Engineer: The target is a hemerythrin-like metal-binding protein from Dongia: MYTLTPAMLTGIAQLDAEHHDLVAAINQLRAAEADGTASDCGKQLRRFRDLLATHFESEEIYLRLLNYPWAGHHADHHGSILTMLDQLQEALLGGERQPGGIAEECYSELLGTVLTMDLRFLNWHQELQSRSR

The starting antibody Fv, numbered sequentially along each chain, is: VH: EVQLLESGGGLVQPGGSLRLSCAASGFTFSSYFMAWVRQAPGKGLEWVSRIFQDGSITHYADSVKGRFTISRDNSKNTLYLQMNSLRAEDTAVYYCAGLKLSYSSSGRGIGITMSFHWGQGTLVTVSS VL: DIQMTQSPSSLSASVGDRVTITCRASQSISSYLAWYQQKPGKAPKLLIYKASTLQTGVPSRFSGSGSGTEFSLTISGLQPDDFATYYCQQSDSSPWTFGQGTKVEIK

The predicted pose of the binder on its target:
């Protein structure tokens, strides 16, 4: 069972709620891997991919509302993740990839994105709040 | 009913000061990015200033930077614009605007909704 | 600053016409472009954000397209309520900037 740890929180309620939903979707995919066919895993992977794409769109708009200097680089990274998930979906349904380990890959991508890209934003945001005192 | 009501506009001499207010009702003010947008008579629109939900981050157009200060009081549901060292080119209708992203995450209802509200504007005239 | 150039500056059209307004950015803004409608004496109204996403409550006869530097707003089957001035606006980089506007008039 994957969880959203305190270290992964951005402090922005909307984004943290979106991250909770993503972890819940990863756990549904994990259950489908254990008990399901490639079709069942493909369905849950598509759901996660669509939820992640919506989260990325929300986050990208939010970063620009804040005038985050590296919003463009952040968005490019998001695009590469979605491309990788589309390729994984095709491989799974085409038989080149078997069910198993997919939920762990999705969680590792989410964790990596949060711990590298979103924390850079959080540090930048906290720096600005300190200066506004 | 959502409302944004600007006030504090008027006639002022060059070099003078005005403070604009925008009273918000009908929505959760503290969850919105707030902004001032102006429109000179017969001209297009210009973003003047923006402020983050908690007031911690602000942005200004170069034309007003150092002269205008945006602020908000979330306990009073009010946005402010302090305008100092006013110039003739600051003559415009000033609109208060609020923006919030909302998203839905259910099995089939994934999506983003943008809530975007504008006030009716208040006229500022800077003239001798 | 990113300059936004709209074309045409004005146009005359009849009810039922299909009209297209274009907007060009001086540098890539990805898809961070919005379209607004403004009638005389009124505040602007958001029609489209993120280049092609229709705002809630906006009629489906409005559509947006484009990415990078070239964008368009299309009104399919122009209605009397659509005679207004239209603005594009980029939200990719600060300062956020508007195009100069396109006035759509009744023929």
């Amino acid at each position: 069972m994957y969880t959203l740890t305190p270290a992964m929180l951005t402090g922005i309620a909307q984004l943290d709620a979106e991250h909770h939903d993503l972890v819940a979707a990863i756990n549904q995919l994990r259950a489908a891997e254990a008990d399901g066919t490639a079709s069942d895993c493909g369905k849950q992977l598509r759901r996660f991919r669509d939820l992640l794409a919506t989260h990325f769109e929300s986050e990208e708009i939010y970063l620009r509302l804040l005038n985050y200097p590296w919003a463009g680089h952040h968005a490019d990274h998001h695009g590469s993740i979605l491309t990788m998930l589309d390729q994984l979906q095709e491989a799974l349904l085409g038989g080149e990839r078997q069910p198993g380990g997919i939920a762990e890959e999705c969680y590792s991508e989410l964790l990596g994105t949060v711990l590298t890209m979103d924390l850079r934003f959080l540090n930048w945001h906290q720096e600005l709040q300190s200066r506004s005192r | 009913e959502v409302q944004l009501l600007e006030s504090g506009g008027g006639l002022v001499q060059p070099g003078g000061s005005l403070r604009l207010s925008c009273a918000a009702s009908g929505f959760t003010f503290s969850s919105y990015f707030m902004a001032w947008v102006r429109q000179a008579p017969g001209k297009g629109l210009e973003w003047v200033s923006r402020i983050f939900q908690d007031g911690s981050i602000t942005h200004y157009a170069d034309s007003v930077k150092g002269r205008f200060t945006i602020s908000r009081d979330n306990s009073k549901n009010t946005l402010y614009l302090q305008m100092n060292s006013l110039r003739a080119e600051d003559t415009a209708v000033y609109y208060c605007a609020g923006l919030k992203l909302s998203y839905s995450s259910s099995g089939r209802g994934i999506g983003i909704t943008m809530s975007f509200h504008w006030g009716q504007g208040t006229l500022v005239t800077v003239s001798s | 600053d990113i300059q936004m150039t709209q074309s045409p500056s004005s146009l005359s059209a009849s009810v039922g016409d299909r009209v297209t307004i274009t907007c060009r950015a001086s540098q890539s803004i990805s898809s961070y472009l919005a379209w607004y409608q403004q009638k005389p004496g009124k505040a602007p109204k958001l029609l489209i954000y993120k280049a092609s996403t229709l705002q809630t409550g906006v009629p489906s006869r409005f559509s947006g397209s484009g990415s990078g530097t070239e964008f368009s707003l299309t009104i399919s089957g122009l209605q009397p309520d659509d005679f207004a001035t239209y603005y594009c606006q980029q939200s990719d980089s600060s300062p956020w900037t508007f195009g100069q506007g396109t006035k759509v008039e009744i023929k």

Analyst: All structures and binding changes here come from computational predictions, not measurements.

Engineer: Round 1 is heavy-chain Ile110Met, in CDR-H3. What is the predicted effect on binding?

Analyst: None. Isoleucine rests against the target's Asp50, Leu51 and Thr54. The more flexible methionine keeps the first two, so touching Thr54 from here seems dispensable.

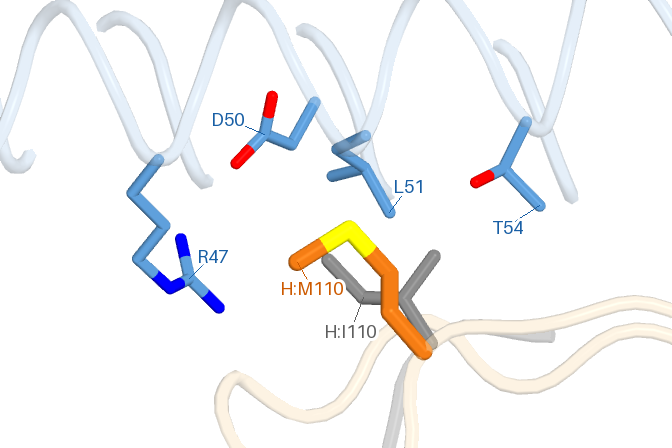
Heavy-chain Ile110Met near target Asp50, Leu51 and Thr54, with the old side chain gray, the new one orange and target residues blue. The close-ups each come from a single predicted structure, whose polar contacts are dashed; the text follows the consensus of the predictions, so the two can differ.

Engineer: Good or bad for binding: heavy-chain Leu99Val with Tyr103Phe, both in CDR-H3?

Analyst: Neither, by prediction. The shorter valine only grazes target Leu65, which leucine packs against. Phenylalanine keeps tyrosine's contacts with target Glu18 and Thr54 and adds Leu51 and His55. A loss and a gain may cancel, or both may be unimportant.

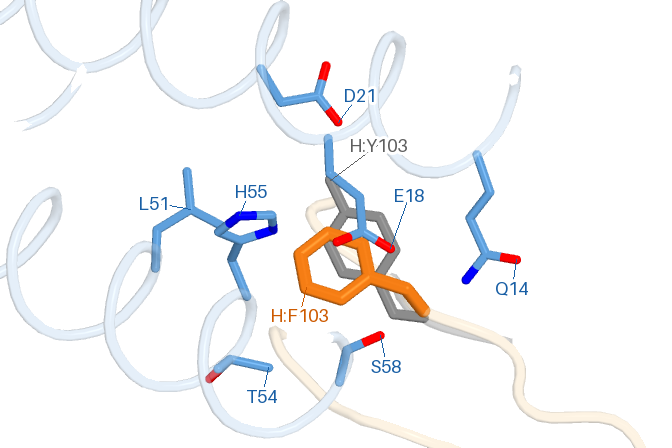
Heavy-chain Tyr103Phe near target Glu18, Leu51, Thr54 and His55.

Engineer: Does heavy-chain Phe33Met, in CDR-H1, give the target a stronger partner than the baseline?

Analyst: No, a far weaker one is predicted. Phenylalanine sits on a hydrophobic patch of target Tyr62, Leu65 and Leu66, and with methionine the complex cannot be placed reliably. The patch probably needs the flat, rigid ring.

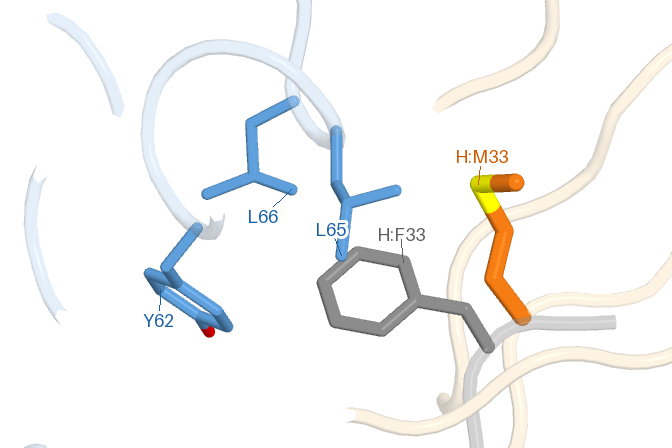
Heavy-chain Phe33Met near target Tyr62, Leu65 and Leu66.

Engineer: Which direction does binding move with light-chain Asp92Ile, in CDR-L3?

Analyst: Nowhere; the prediction stays flat. Aspartate's salt bridge to target Arg64 gives way to packing and a backbone hydrogen bond with the same arginine, which apparently compensate.

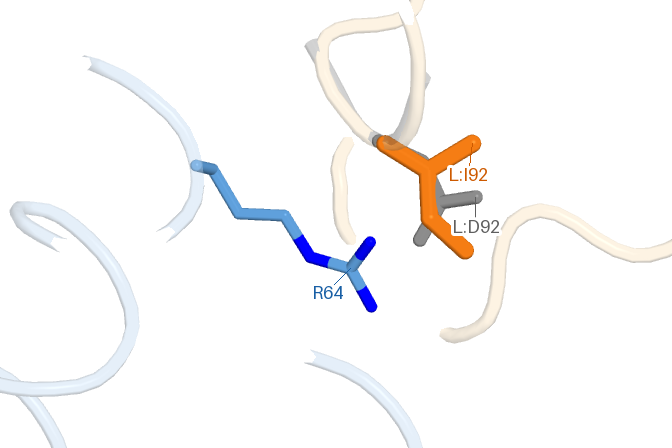
Light-chain Asp92Ile beside target Arg64.

Engineer: Does heavy-chain Ile112Ala, in CDR-H3, hurt binding?

Analyst: Yes, severely, in the model. Isoleucine lies across target Thr54, Glu57 and Ser58, and the alanine variant has no dependable binding position. A lone methyl group likely cannot cover that stretch of helix.

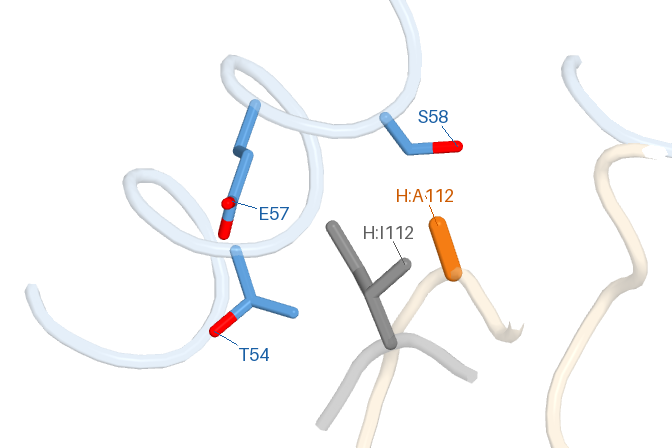
Heavy-chain Ile112Ala near target Thr54, Glu57 and Ser58.

Engineer: Would the antibody bind better or worse after heavy-chain Ile112Val with Phe116Glu, also in CDR-H3?

Analyst: Much worse, the model suggests, and again the docking is uncertain. Valine trims the side chain covering that helix. Phe116 has no stable target contact, but a charge there could disturb the loop, so either mutation might be responsible.

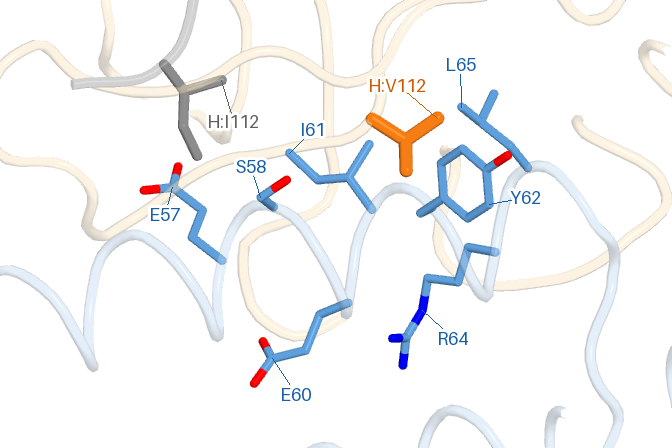
Heavy-chain Ile112Val, with the variant laid onto the earlier design's pose, near target Glu57, Ser58 and Ile61.

Engineer: What does heavy-chain Ile57Val, in CDR-H2, do to predicted binding?

Analyst: Nothing. Isoleucine touches target Trp124, His125 and Leu128, while valine keeps Leu128 and trades the others for Leu66. Either branched hydrophobe seems adequate, and the starting design remains the baseline.

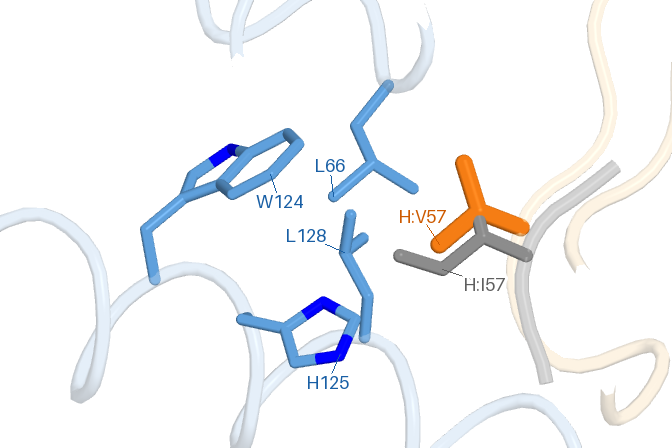
Heavy-chain Ile57Val near target Leu66, Trp124, His125 and Leu128.

Engineer: Are heavy-chain Phe33Trp and Leu101Asp, the latter in CDR-H3, good or bad together?

Analyst: Very bad for predicted binding, with no trustworthy arrangement of the complex. Tryptophan may crowd the patch that Phe33 covers. Leu101 packs on target Ile61 and makes a backbone hydrogen bond to Gln14, and aspartate would bring charge to that partly greasy spot. Their effects cannot be separated.

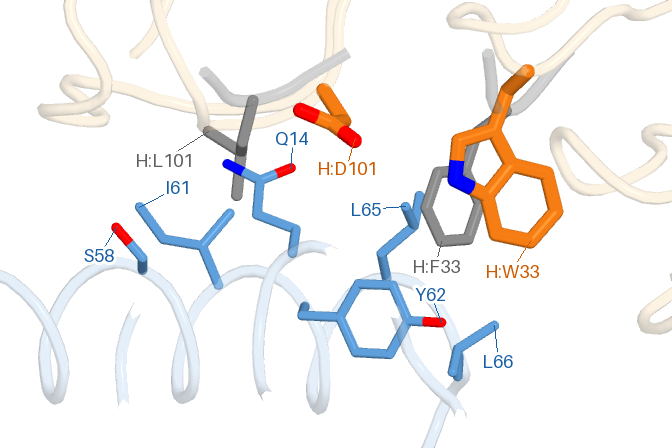
Heavy-chain Leu101Asp and Phe33Trp near target Gln14, Ile61, Tyr62, Leu65 and Leu66.

Engineer: Do heavy-chain Leu101Phe and Gly107Ser, both in CDR-H3, make a stronger partner?

Analyst: No, an equivalent one is expected. Phenylalanine loses the backbone hydrogen bond but spreads over target Gln14, Ser58, Ile61, Tyr62 and Leu65. Position 107 makes no lasting contact either way. Light-chain Lys50 gains a salt bridge to target Glu60, while light-chain Tyr32 leaves Ile61. More contacts need not mean a better design.

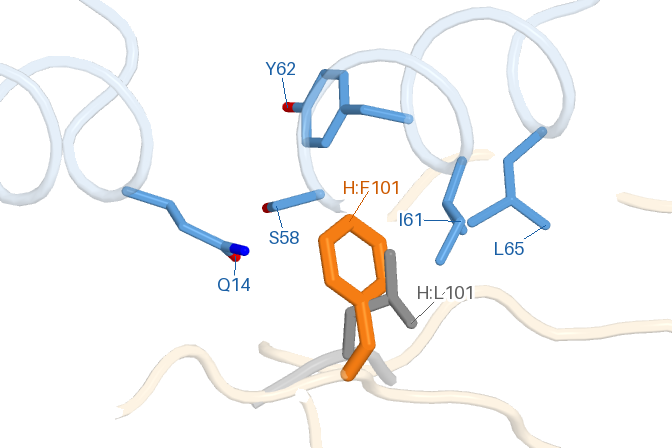
Heavy-chain Leu101Phe near target Gln14, Ser58, Ile61, Tyr62 and Leu65.

Engineer: Which way does binding go with heavy-chain Tyr103Trp and Ile112Tyr?

Analyst: Sharply upward in the prediction, making this the new baseline. Tryptophan keeps target Glu18 and Thr54, adds Gln14, Leu51, His55 and Ser58, and hydrogen-bonds to Asp21. Tyrosine retains isoleucine's contacts, reaches Ile61 and hydrogen-bonds to Glu57. Meanwhile, heavy-chain Ser105 loses its hydrogen bond to Asp21, and heavy-chain Ile110 leaves Thr54. Large rings with polar groups plausibly suit this mixed polar and nonpolar surface, though neither mutation can be credited alone.

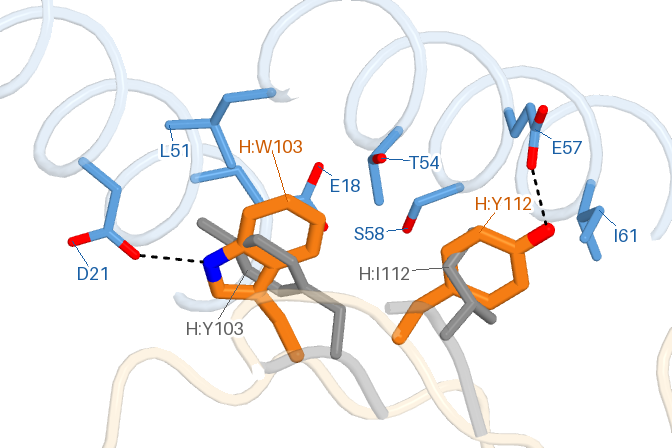
Heavy-chain Tyr103Trp and Ile112Tyr near target Glu18, Asp21, Thr54, Glu57 and Ile61.

Engineer: Does heavy-chain Phe52Val, in CDR-H2, hurt binding?

Analyst: No, it is predicted to help, and it joins the baseline. Phenylalanine touches target Leu66 and His125, whereas valine touches only Leu66. Losing a contact does not explain the gain, though a compact side chain may fit more comfortably.

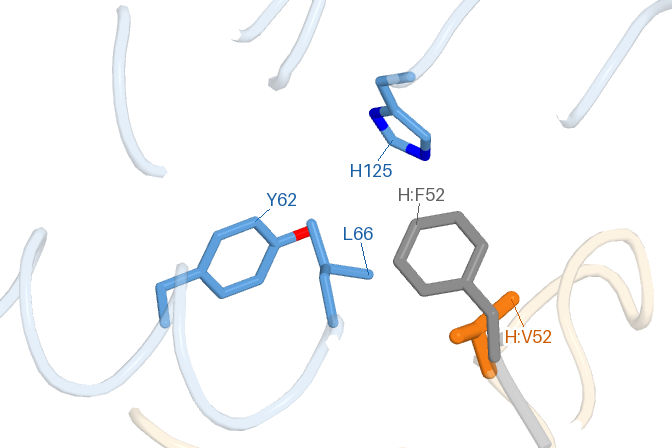
Heavy-chain Phe52Val near target Tyr62, Leu66 and His125.

Engineer: Better or worse after heavy-chain Ser105Val, in CDR-H3?

Analyst: Far worse, as modelled. In the current baseline, serine again hydrogen-bonds to target Asp21. Valine has no hydroxyl to offer that carboxylate and makes no consistent target contact. The lost bond may contribute, as may a change in loop shape.

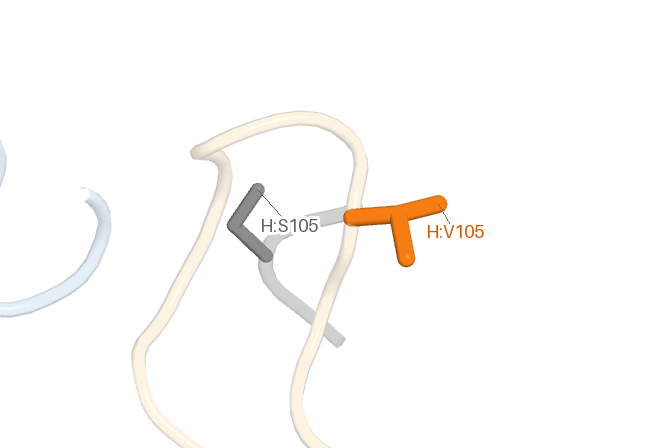
Heavy-chain Ser105Val, with the old binder laid onto the new pose and no target residue close enough to draw.

Engineer: Give me a verdict on the predicted result of heavy-chain Arg50Thr, in CDR-H2, with Leu101Asp.

Analyst: Decline. It is a large one. Arginine's hydrogen bond to the backbone of target Leu65 becomes simple packing. Aspartate gives up leucine's backbone bond to Gln14 and its packing on Ser58, Ile61 and Tyr62. It lands against Thr54 and near Glu18, where like charges probably repel.

The antibody also shifts. Heavy-chain Phe33 and Val52 leave target Leu66 for Ile61 and Tyr62 respectively, heavy-chain Gln53 meets target Gln14, and heavy-chain Asp54 loses its hydrogen bond to Gln129. Both variants carrying Asp101 fare badly, but each has a second mutation.

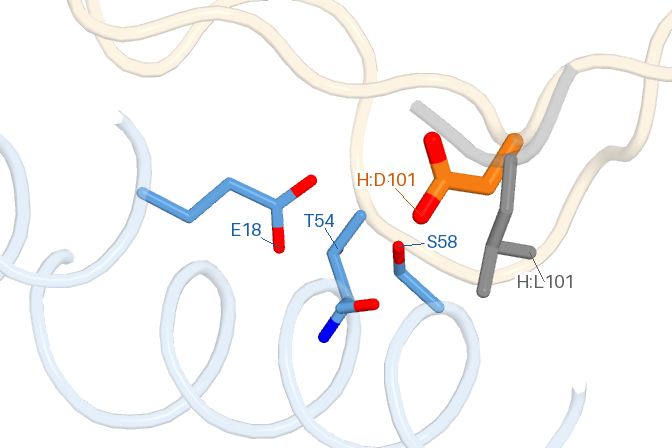
Heavy-chain Leu101Asp, with the old binder laid onto the new pose, near target Glu18, Thr54 and Ser58.

Engineer: Is heavy-chain Val52Ile good or bad?

Analyst: Bad, according to the prediction. Both residues pack on target Leu66, so the contacts offer no explanation. Since valine also beats phenylalanine, room here may be limited.

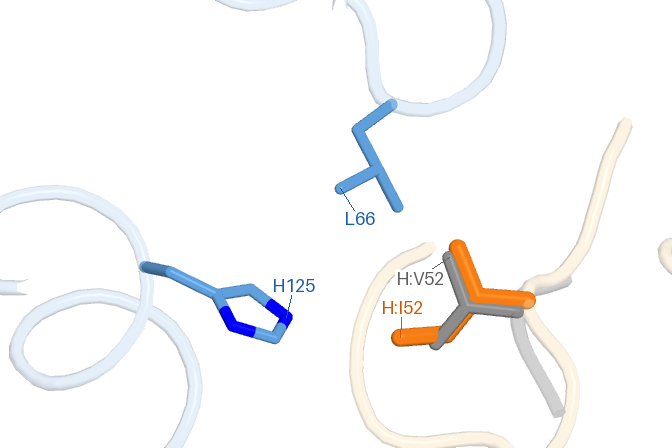
Heavy-chain Val52Ile near target Leu66 and His125.

Engineer: Does heavy-chain Val52Ala with Leu101Phe give a stronger partner than the baseline?

Analyst: No, the model expects a weaker one. Alanine scarcely reaches target Leu66, although heavy-chain Ile57 now touches it. Phenylalanine keeps leucine's packing and adds target Leu65, but loses the backbone bond to Gln14. Heavy-chain Trp103 gives up target Glu18, Leu51 and its Asp21 hydrogen bond, meeting Leu15 and Tyr62 instead. Alanine may be too small, or phenylalanine may displace the tryptophan.

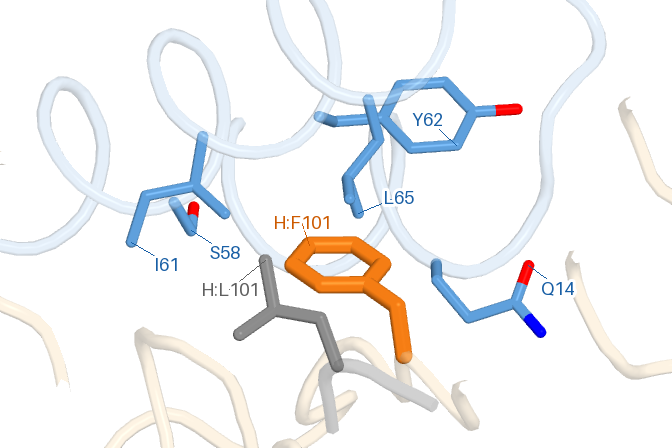
Heavy-chain Leu101Phe near target Gln14, Ser58, Ile61, Tyr62 and Leu65.

Engineer: Which design is best overall?

Analyst: The one carrying heavy-chain Phe52Val, Tyr103Trp and Ile112Tyr. It is predicted to bind far better than the start, with a confidently modelled interface: VH: EVQLLESGGGLVQPGGSLRLSCAASGFTFSSYFMAWVRQAPGKGLEWVSRIVQDGSITHYADSVKGRFTISRDNSKNTLYLQMNSLRAEDTAVYYCAGLKLSWSSSGRGIGYTMSFHWGQGTLVTVSS VL: DIQMTQSPSSLSASVGDRVTITCRASQSISSYLAWYQQKPGKAPKLLIYKASTLQTGVPSRFSGSGSGTEFSLTISGLQPDDFATYYCQQSDSSPWTFGQGTKVEIK

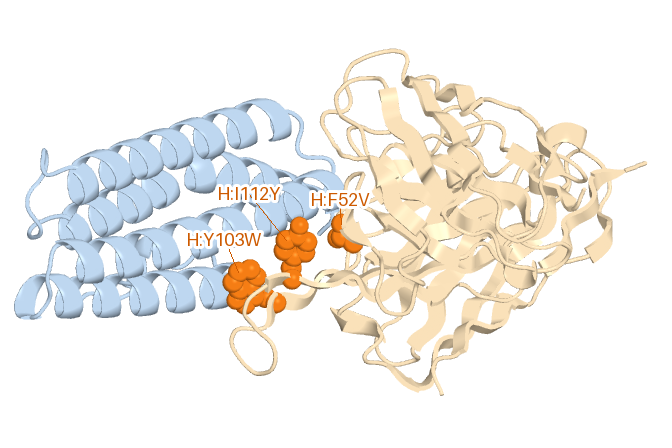
The whole final complex, with the target pale blue, the antibody pale orange and side chains that differ from the start as orange spheres.

Engineer: What does this target want from a binder?

Analyst: The predictions favor hydrophobic cover over the target's Tyr62, Leu65 and Leu66, with phenylalanine at heavy-chain 33 and compact valine at 52. On the neighboring helical surface, they favor heavy-chain Trp103 and Tyr112 together, packing broadly and hydrogen-bonding to target Asp21 and Glu57. Heavy-chain Ser105 adds a small polar partner for Asp21. Heavy-chain Leu101 and Arg50 are worth keeping, though neither is changed alone. Heavy-chain 57 and 110 and light-chain 92 tolerate the substitutions tried.

In the heavy chain, the predictions argue against methionine at 33, shrinking 112, valine at 105, anything bulkier than valine at 52 and, less certainly, a negative charge at 101 near target Glu18.